# Fitting a nanobody to an FtrD-like domain

How does a binder cover a surface where greasy and charged side chains lie side by side? Hydrophobic groups gain from burial, while charges pay for losing their water. Our target, a bacterial membrane iron-sulfur containing protein with an FtrD-like domain, poses this problem across a patch made mostly of helices and loops.

Target sequence: MLFLILIPLSAISAQKKESKETVGKSDVISYPVSDFKDGKAKFYAYESNGVKIKYFILKSSDGVIRAAFDACDVCFKHKQGYYQEGDQMVCRRCGQKFPSSKVNEVKGGCNPAPLNRKIEGNKVIINKSDILEGEFYFSQ

Starting nanobody (VHH): QVQLVESGGALVQPGGSLRLSCAASGFTVGSYNMRWYRQAPGKEREWVAGMKKNSDLTSYEDSVKGRFTISRDDARNTVYLQMNSLKPEDTAVYYCNVVIGRDYWGQGTQVTVSS

In silico complex, binder last:
């Protein structure tokens, strides 16, 4: 639980103190690619401004590492998210099934909302700013 | 360069209404998720309402649902919070927020609901 103290209460002060802002590792969250070898979706949470933003990462059947928020545009208000059934992600609210290979490829409706990710060497890299864009889905 | 300026806070009686404004510069409000937060004395800052980028999709904290409405005016590059049926519990400093690489906040505007 890293550093609640650093961020939300001092946004203007932090902005004025950004005199040497270099993109550092603290601007990202990384995961070993090996965490996803088994094809099982792994679920994570990032806490910011009192909101727990939930997302998942998986290696789809086509071998691609994919990430999405545990929410969609239609069902997010029910706060139920997704579970994995074989090679598909299933919305707990509406029951629709989405092939894992379409995560990140299709957006809108009950598709899991895309979360940008990048592979660098043996690591999956996610920008914290991209995670924070999902706050919309998880704000209470 | 990114800047948010809230205005419209005032002292109002219970049951009254206020409209807060968040004037934005350095970015286009419709292109980013826009949020209102509030912070009461001695409490943590809490999320109040949000509007999703490139859409009219909105979401509200349970205690304000049905009473508060977030909206935006793209021509004025401004986000609003219409607050109706105000209660003493709504007393707080209200902040506008956007994330563009990192969080940006305005200075806040004080809303006081008191008889």

All structures and binding effects here are predicted by computer, and none is measured at the bench. Numbering is sequential along each chain and follows no antibody scheme. Each design makes one mutation in the baseline, the best nanobody so far.

## Design 1: S59N

In the binder's CDR2 loop, S59 rests against target F76 and F136. What happens with a longer polar side chain?

Result: Computed binding goes up, and S59N enters the baseline. The pose shifts, and N59 keeps both ring contacts while hydrogen bonding to target S139 and the F136 backbone. The amide probably reaches partners that serine cannot.

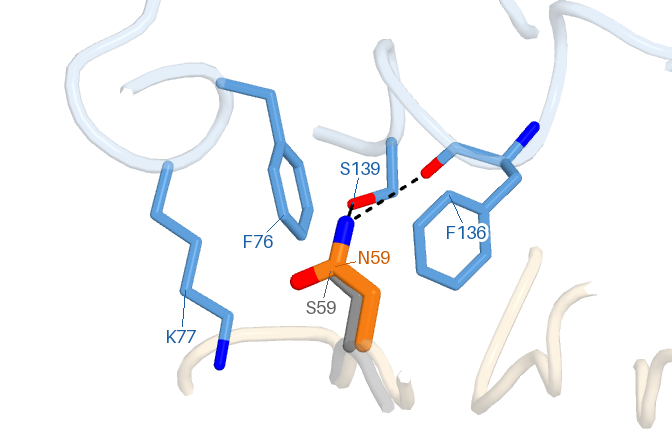
S59N beside target F76, K77, F136 and S139, with the old side chain gray, the new one orange and target residues blue. Only one of the repeated predictions is pictured each time, with dashes for its possible hydrogen bonds; the text counts only contacts that most of the models share.

## Design 2: T58R

Next door, T58 only grazes target F76, K77 and F136. Does arginine's reach make a difference?

Result: Computed binding holds about level, so the baseline keeps T58. Arginine brushes the same residues just as lightly, suggesting that this side chain contributes little.

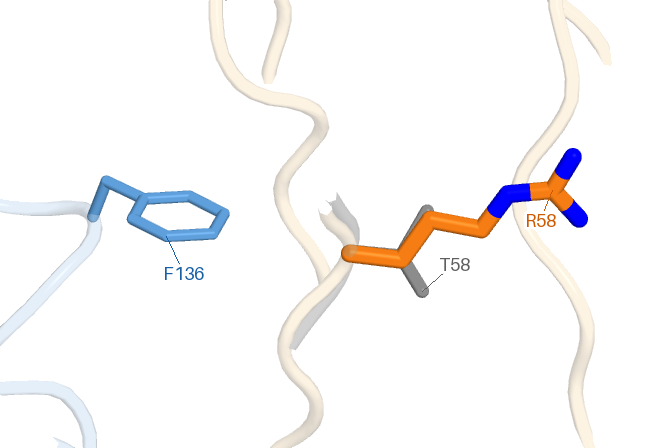
T58R shown with target F136.

## Design 3: L57D

L57, also in CDR2, lies against target D73 and F136. What would you expect from a carboxylate here?

Result: Computed binding goes down sharply. No reliable pose emerges, but aspartate plausibly gives up hydrophobic contact while facing a like charge on target D73.

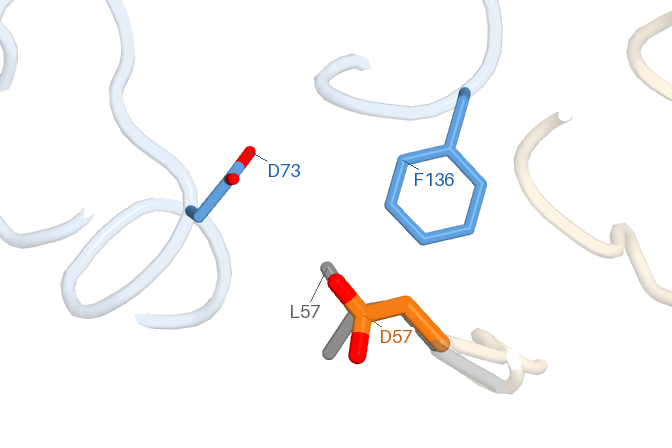
L57D laid onto the earlier design's pose, with target D73 and F136.

## Design 4: R35N

In CDR1, R35 leans on target E135 and forms a salt bridge with it. How does neutral asparagine compare?

Result: There is little change in computed binding, and R35 stays. N35 finds no lasting partner. Binder W47 gains contact with target Q140, binder V99 leaves target S129, and binder D103 comes near the like charge of target E135. The salt bridge appears dispensable.

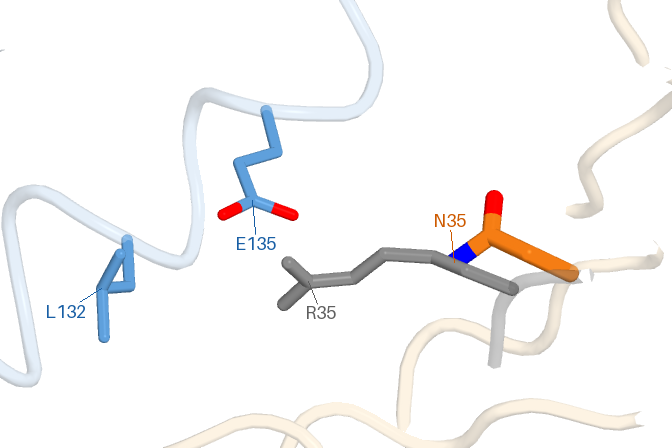
R35N beside target L132 and E135.

## Design 5: K52A

K52 in CDR2 touches target F136. What follows from trimming it to a methyl group?

Result: Computed binding goes far down, and the complex cannot be placed with confidence. Lysine's long hydrocarbon stem may supply packing that alanine cannot.

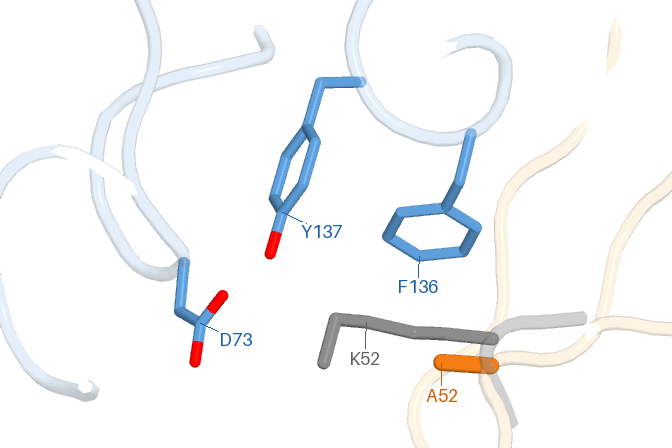
K52A with target D73, F136 and Y137.

## Design 6: L57R

Return to L57 and its contacts with target D73 and F136. How does a positive charge fare beside that acid?

Result: Down goes computed binding, by a wide margin. With no trustworthy pose, we can only infer that charge pairing fails to replace leucine's hydrophobic fit.

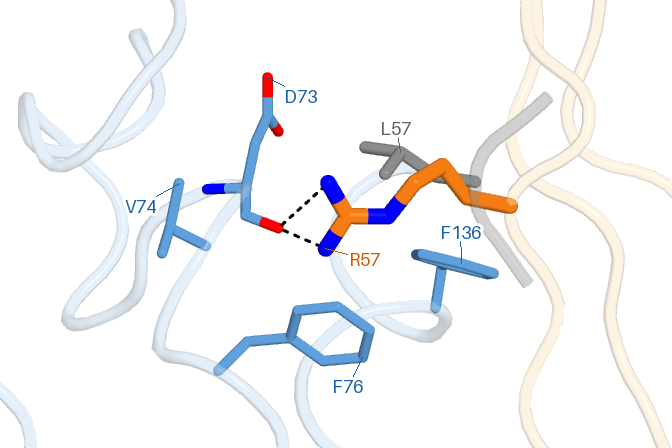
L57R among target D73, V74, F76 and F136.

## Design 7: R35G

R35 still holds its salt bridge to target E135. Suppose we remove the side chain entirely?

Result: Computed binding is essentially unmoved, and the baseline stands. G35 makes no consistent contact. The backbone of binder T58 gains a hydrogen bond to target K77, while binder V99 loses target S129 and binder D103 nears target E135. Arginine again seems to offer little net benefit.

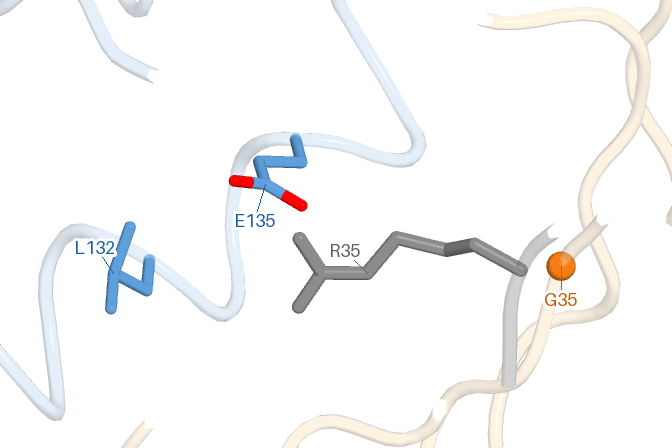
R35G beside target L132 and E135.

## Design 8: K52R

K52 lies against target F136. Is arginine, with the same charge, interchangeable with it?

Result: Computed binding goes down steeply, leaving the pose uncertain. Together with alanine, this suggests that lysine's particular length and slender shape matter.

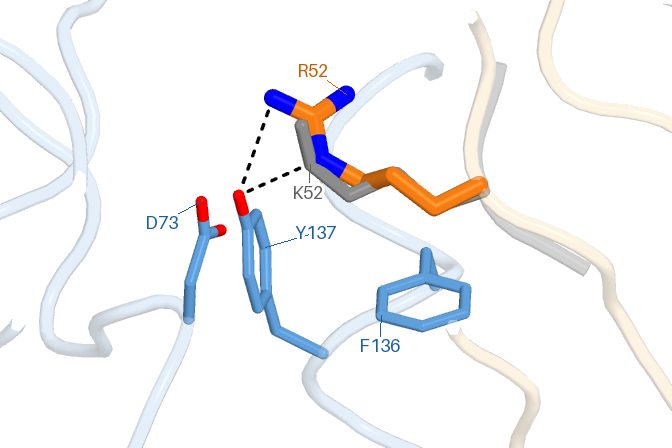
K52R with target D73, F136 and Y137.

## Design 9: L57F

L57 meets target D73 and F136 with a branched aliphatic group. What about an aromatic ring?

Result: The ring sends computed binding far down, with no dependable pose. Hydrophobicity alone is apparently insufficient, and phenylalanine may be too large or too flat.

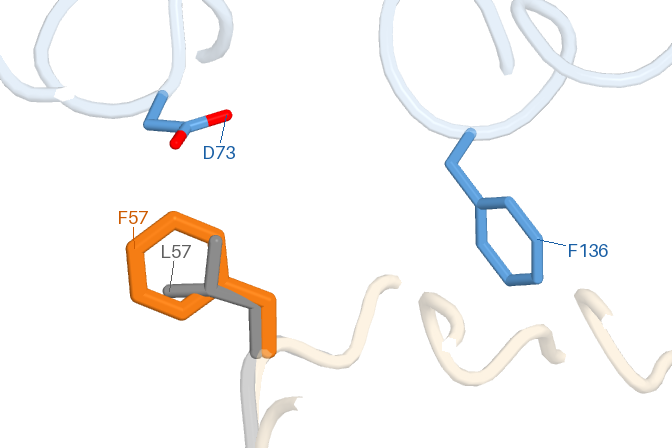
L57F next to target D73 and F136.

## Design 10: G50Y

G50 in CDR2 makes only glancing contact with target F136. What does adding tyrosine do?

Result: Computed binding goes down heavily. The prediction settles on no clear arrangement, perhaps because the ring needs room that glycine leaves for neighbouring residues.

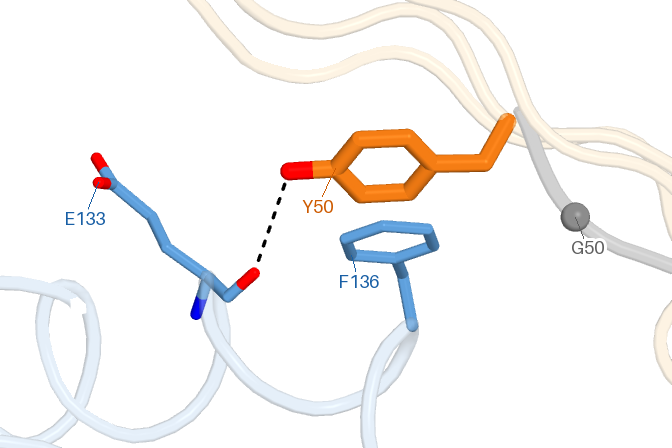
G50Y near target E133 and F136.

## Design 11: R35I

Consider R35 again, paired with target E135. How does a branched hydrophobic residue do in its place?

Result: Computed binding goes up substantially, and R35I joins S59N in the baseline. I35 touches target E135 without a salt bridge. Binder W47 now meets target F136 and hydrogen bonds to the target E135 backbone, while binder K52 contacts target D73. Since asparagine and glycine change little, the gain probably comes from isoleucine's compact bulk helping its neighbours settle.

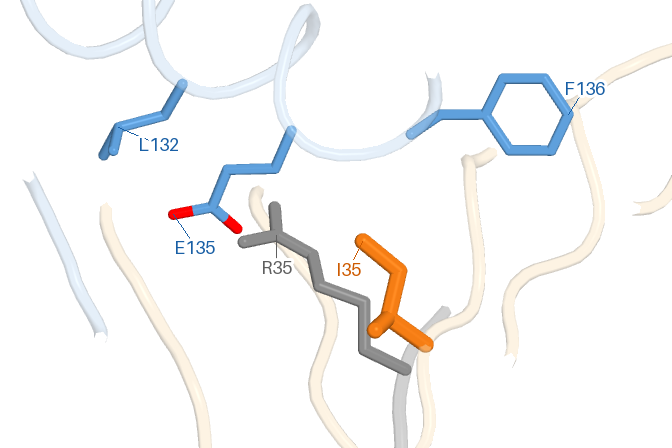
R35I with target L132, E135 and F136.

## Design 12: T58Q

In this baseline, T58 hydrogen bonds through its backbone to target K77. Does glutamine alter anything?

Result: Computed binding stays much the same, so T58 remains. The hydrogen bond persists, and binder K52 picks up contact with target Y137. A backbone interaction plausibly depends little on the side chain.

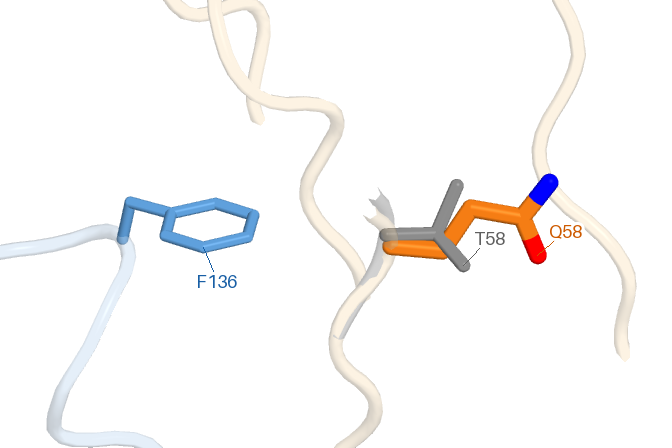
T58Q shown with target F136.

## Design 13: N33H

N33 in CDR1 hydrogen bonds to the backbone of target E133. Histidine can also donate hydrogen bonds, so how does it compare?

Result: With histidine, computed binding goes down. H33 rests against target E133 and F136, but the hydrogen bond disappears, and the packing apparently does not repay that loss.

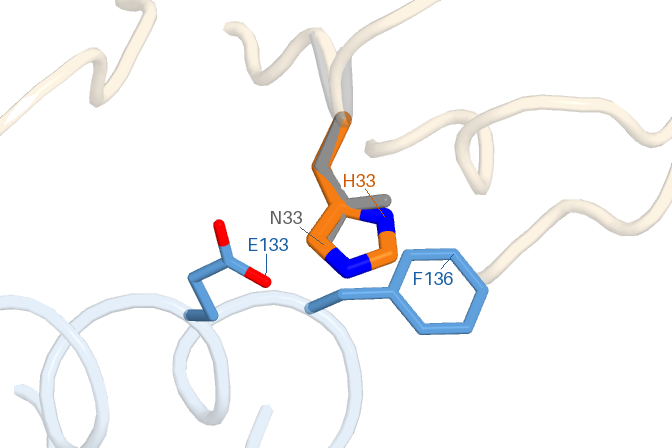
N33H with target E133 and F136, the old binder laid onto the new pose.

## Design 14: L57Q

L57 now nestles against target D73, F76 and F136. What if it becomes polar but stays neutral?

Result: Computed binding goes down. Q57 keeps both ring contacts and hydrogen bonds to the target D73 backbone, but binder D62 loses its salt bridge to target K79. An amide probably suits the rings less well than leucine does.

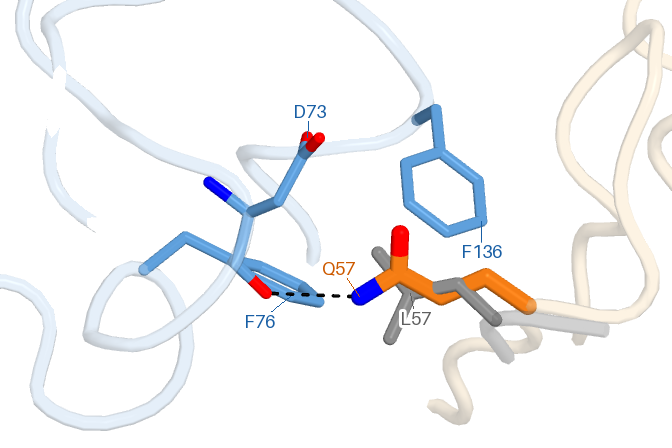
L57Q among target D73, F76 and F136.

## Design 15: G101R

Over in CDR3, G101 scarcely reaches target S129. What does a long, charged side chain bring?

Result: It takes computed binding down. R101 still only skims target S129, so the contacts do not explain the loss.

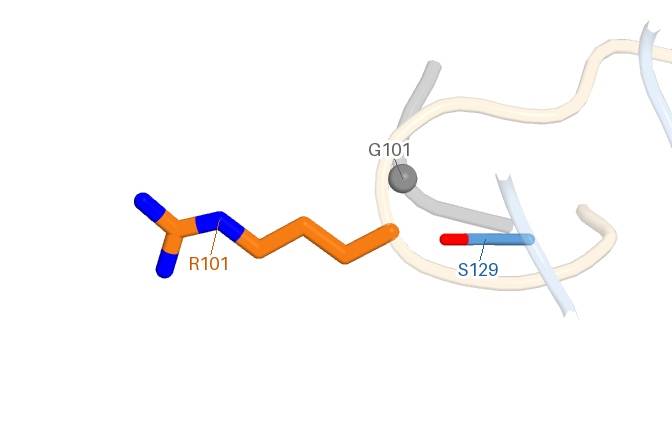
G101R near target S129.

## Design 16: N33G

N33 offers its amide to the backbone of target E133. What happens without a side chain there?

Result: Computed binding moves down, and G33 has no stable contact. Binder K52 trades packing against target D73 for a hydrogen bond to target Y137. Binder T58 and D62 lose their backbone hydrogen bonds to target K77 and Q140, respectively. Asparagine may therefore help align the wider interface.

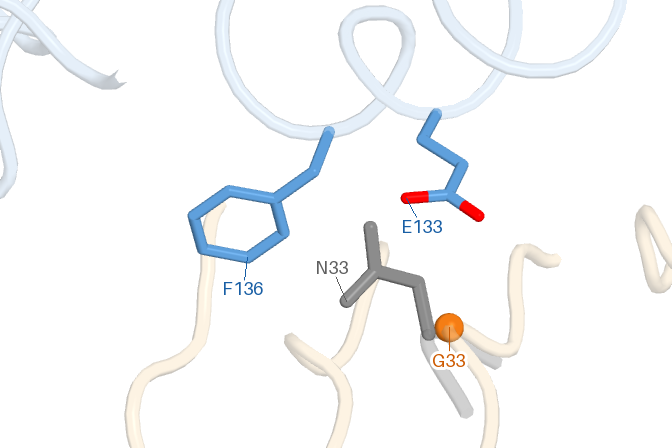
N33G beside target E133 and F136.

## Design 17: L57R

With I35 in the baseline, L57 contacts target D73, F76 and F136. Does arginine behave differently in this setting?

Result: Once more, computed binding goes far down. R57 touches target D73 and hydrogen bonds to its backbone, but abandons both rings. Binder K52 loses target D73, and binder D62 loses its backbone hydrogen bond with target Q140. The new polar contact seems a poor exchange for leucine's packing.

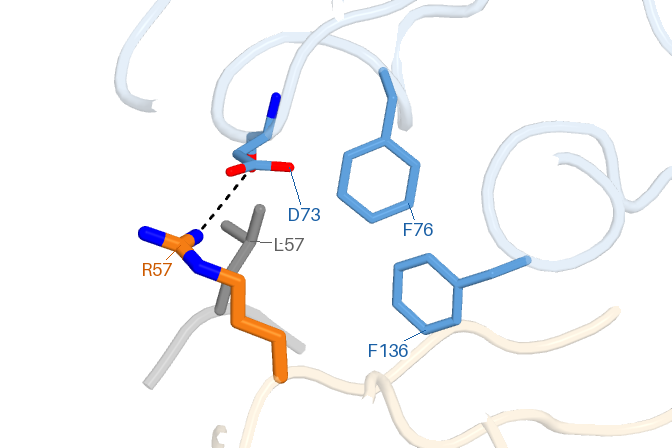
L57R with target D73, F76 and F136.

## Design 18: N59R

N59 sits against target F76 and F136, hydrogen bonding to target S139 and the F136 backbone. How does a longer, charged donor fare?

Result: Computed binding goes down markedly. R59 keeps the rings and target S139, but loses the backbone bond and approaches positively charged target K79. Binder W47, L57 and T58 also lose contacts with target F136, F76 and K77, respectively. Bulk and repulsion probably disturb the whole patch.

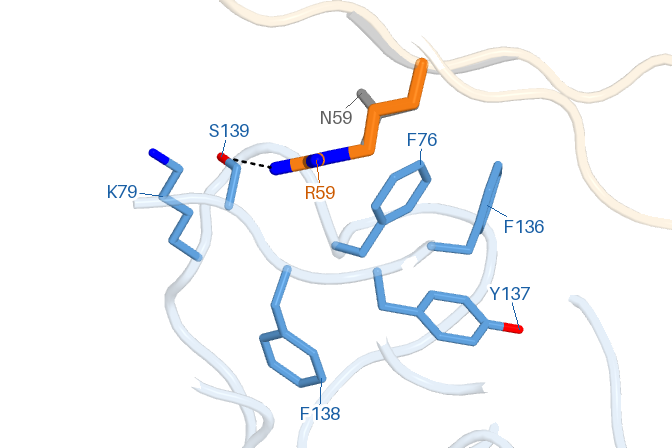
N59R with target F76, K79, F136, Y137, F138 and S139, the old binder laid onto the new pose.

## The nanobody with R35I and S59N

Design 11 is the best overall, with computed binding far above the start and a confidently predicted interface.

Final sequence: QVQLVESGGALVQPGGSLRLSCAASGFTVGSYNMIWYRQAPGKEREWVAGMKKNSDLTNYEDSVKGRFTISRDDARNTVYLQMNSLKPEDTAVYYCNVVIGRDYWGQGTQVTVSS

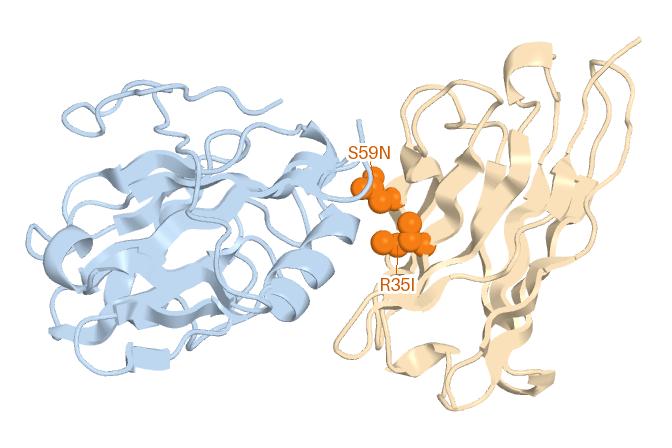
The whole final complex, target pale blue and binder pale orange, with the R35I and S59N side chains as orange spheres.

What does this target want from a binder? The predictions favor close packing around target F76 and F136, edged by hydrogen bonds to the target backbone. In CDR2, that means leucine at 57, a slender lysine at 52 pairing with target D73, and a short amide at 59. In CDR1, they favor asparagine at 33 and a compact hydrophobic side chain at 35, even beside an acid. Position 58 works through its backbone and tolerates both replacements tried. Binder Y37, W47, K53, D62, V99 and W105 also make modelled contacts, though no mutation tests them.

The predictions argue against charge, an amide or an aromatic ring at binder position 57, shortening or broadening K52, and giving up the N33 hydrogen bond. They also disfavor a large ring at 50 and arginine at 59 or 101. On this surface, computed binding appears to depend more on a side chain's fit than on matching the nearest charge.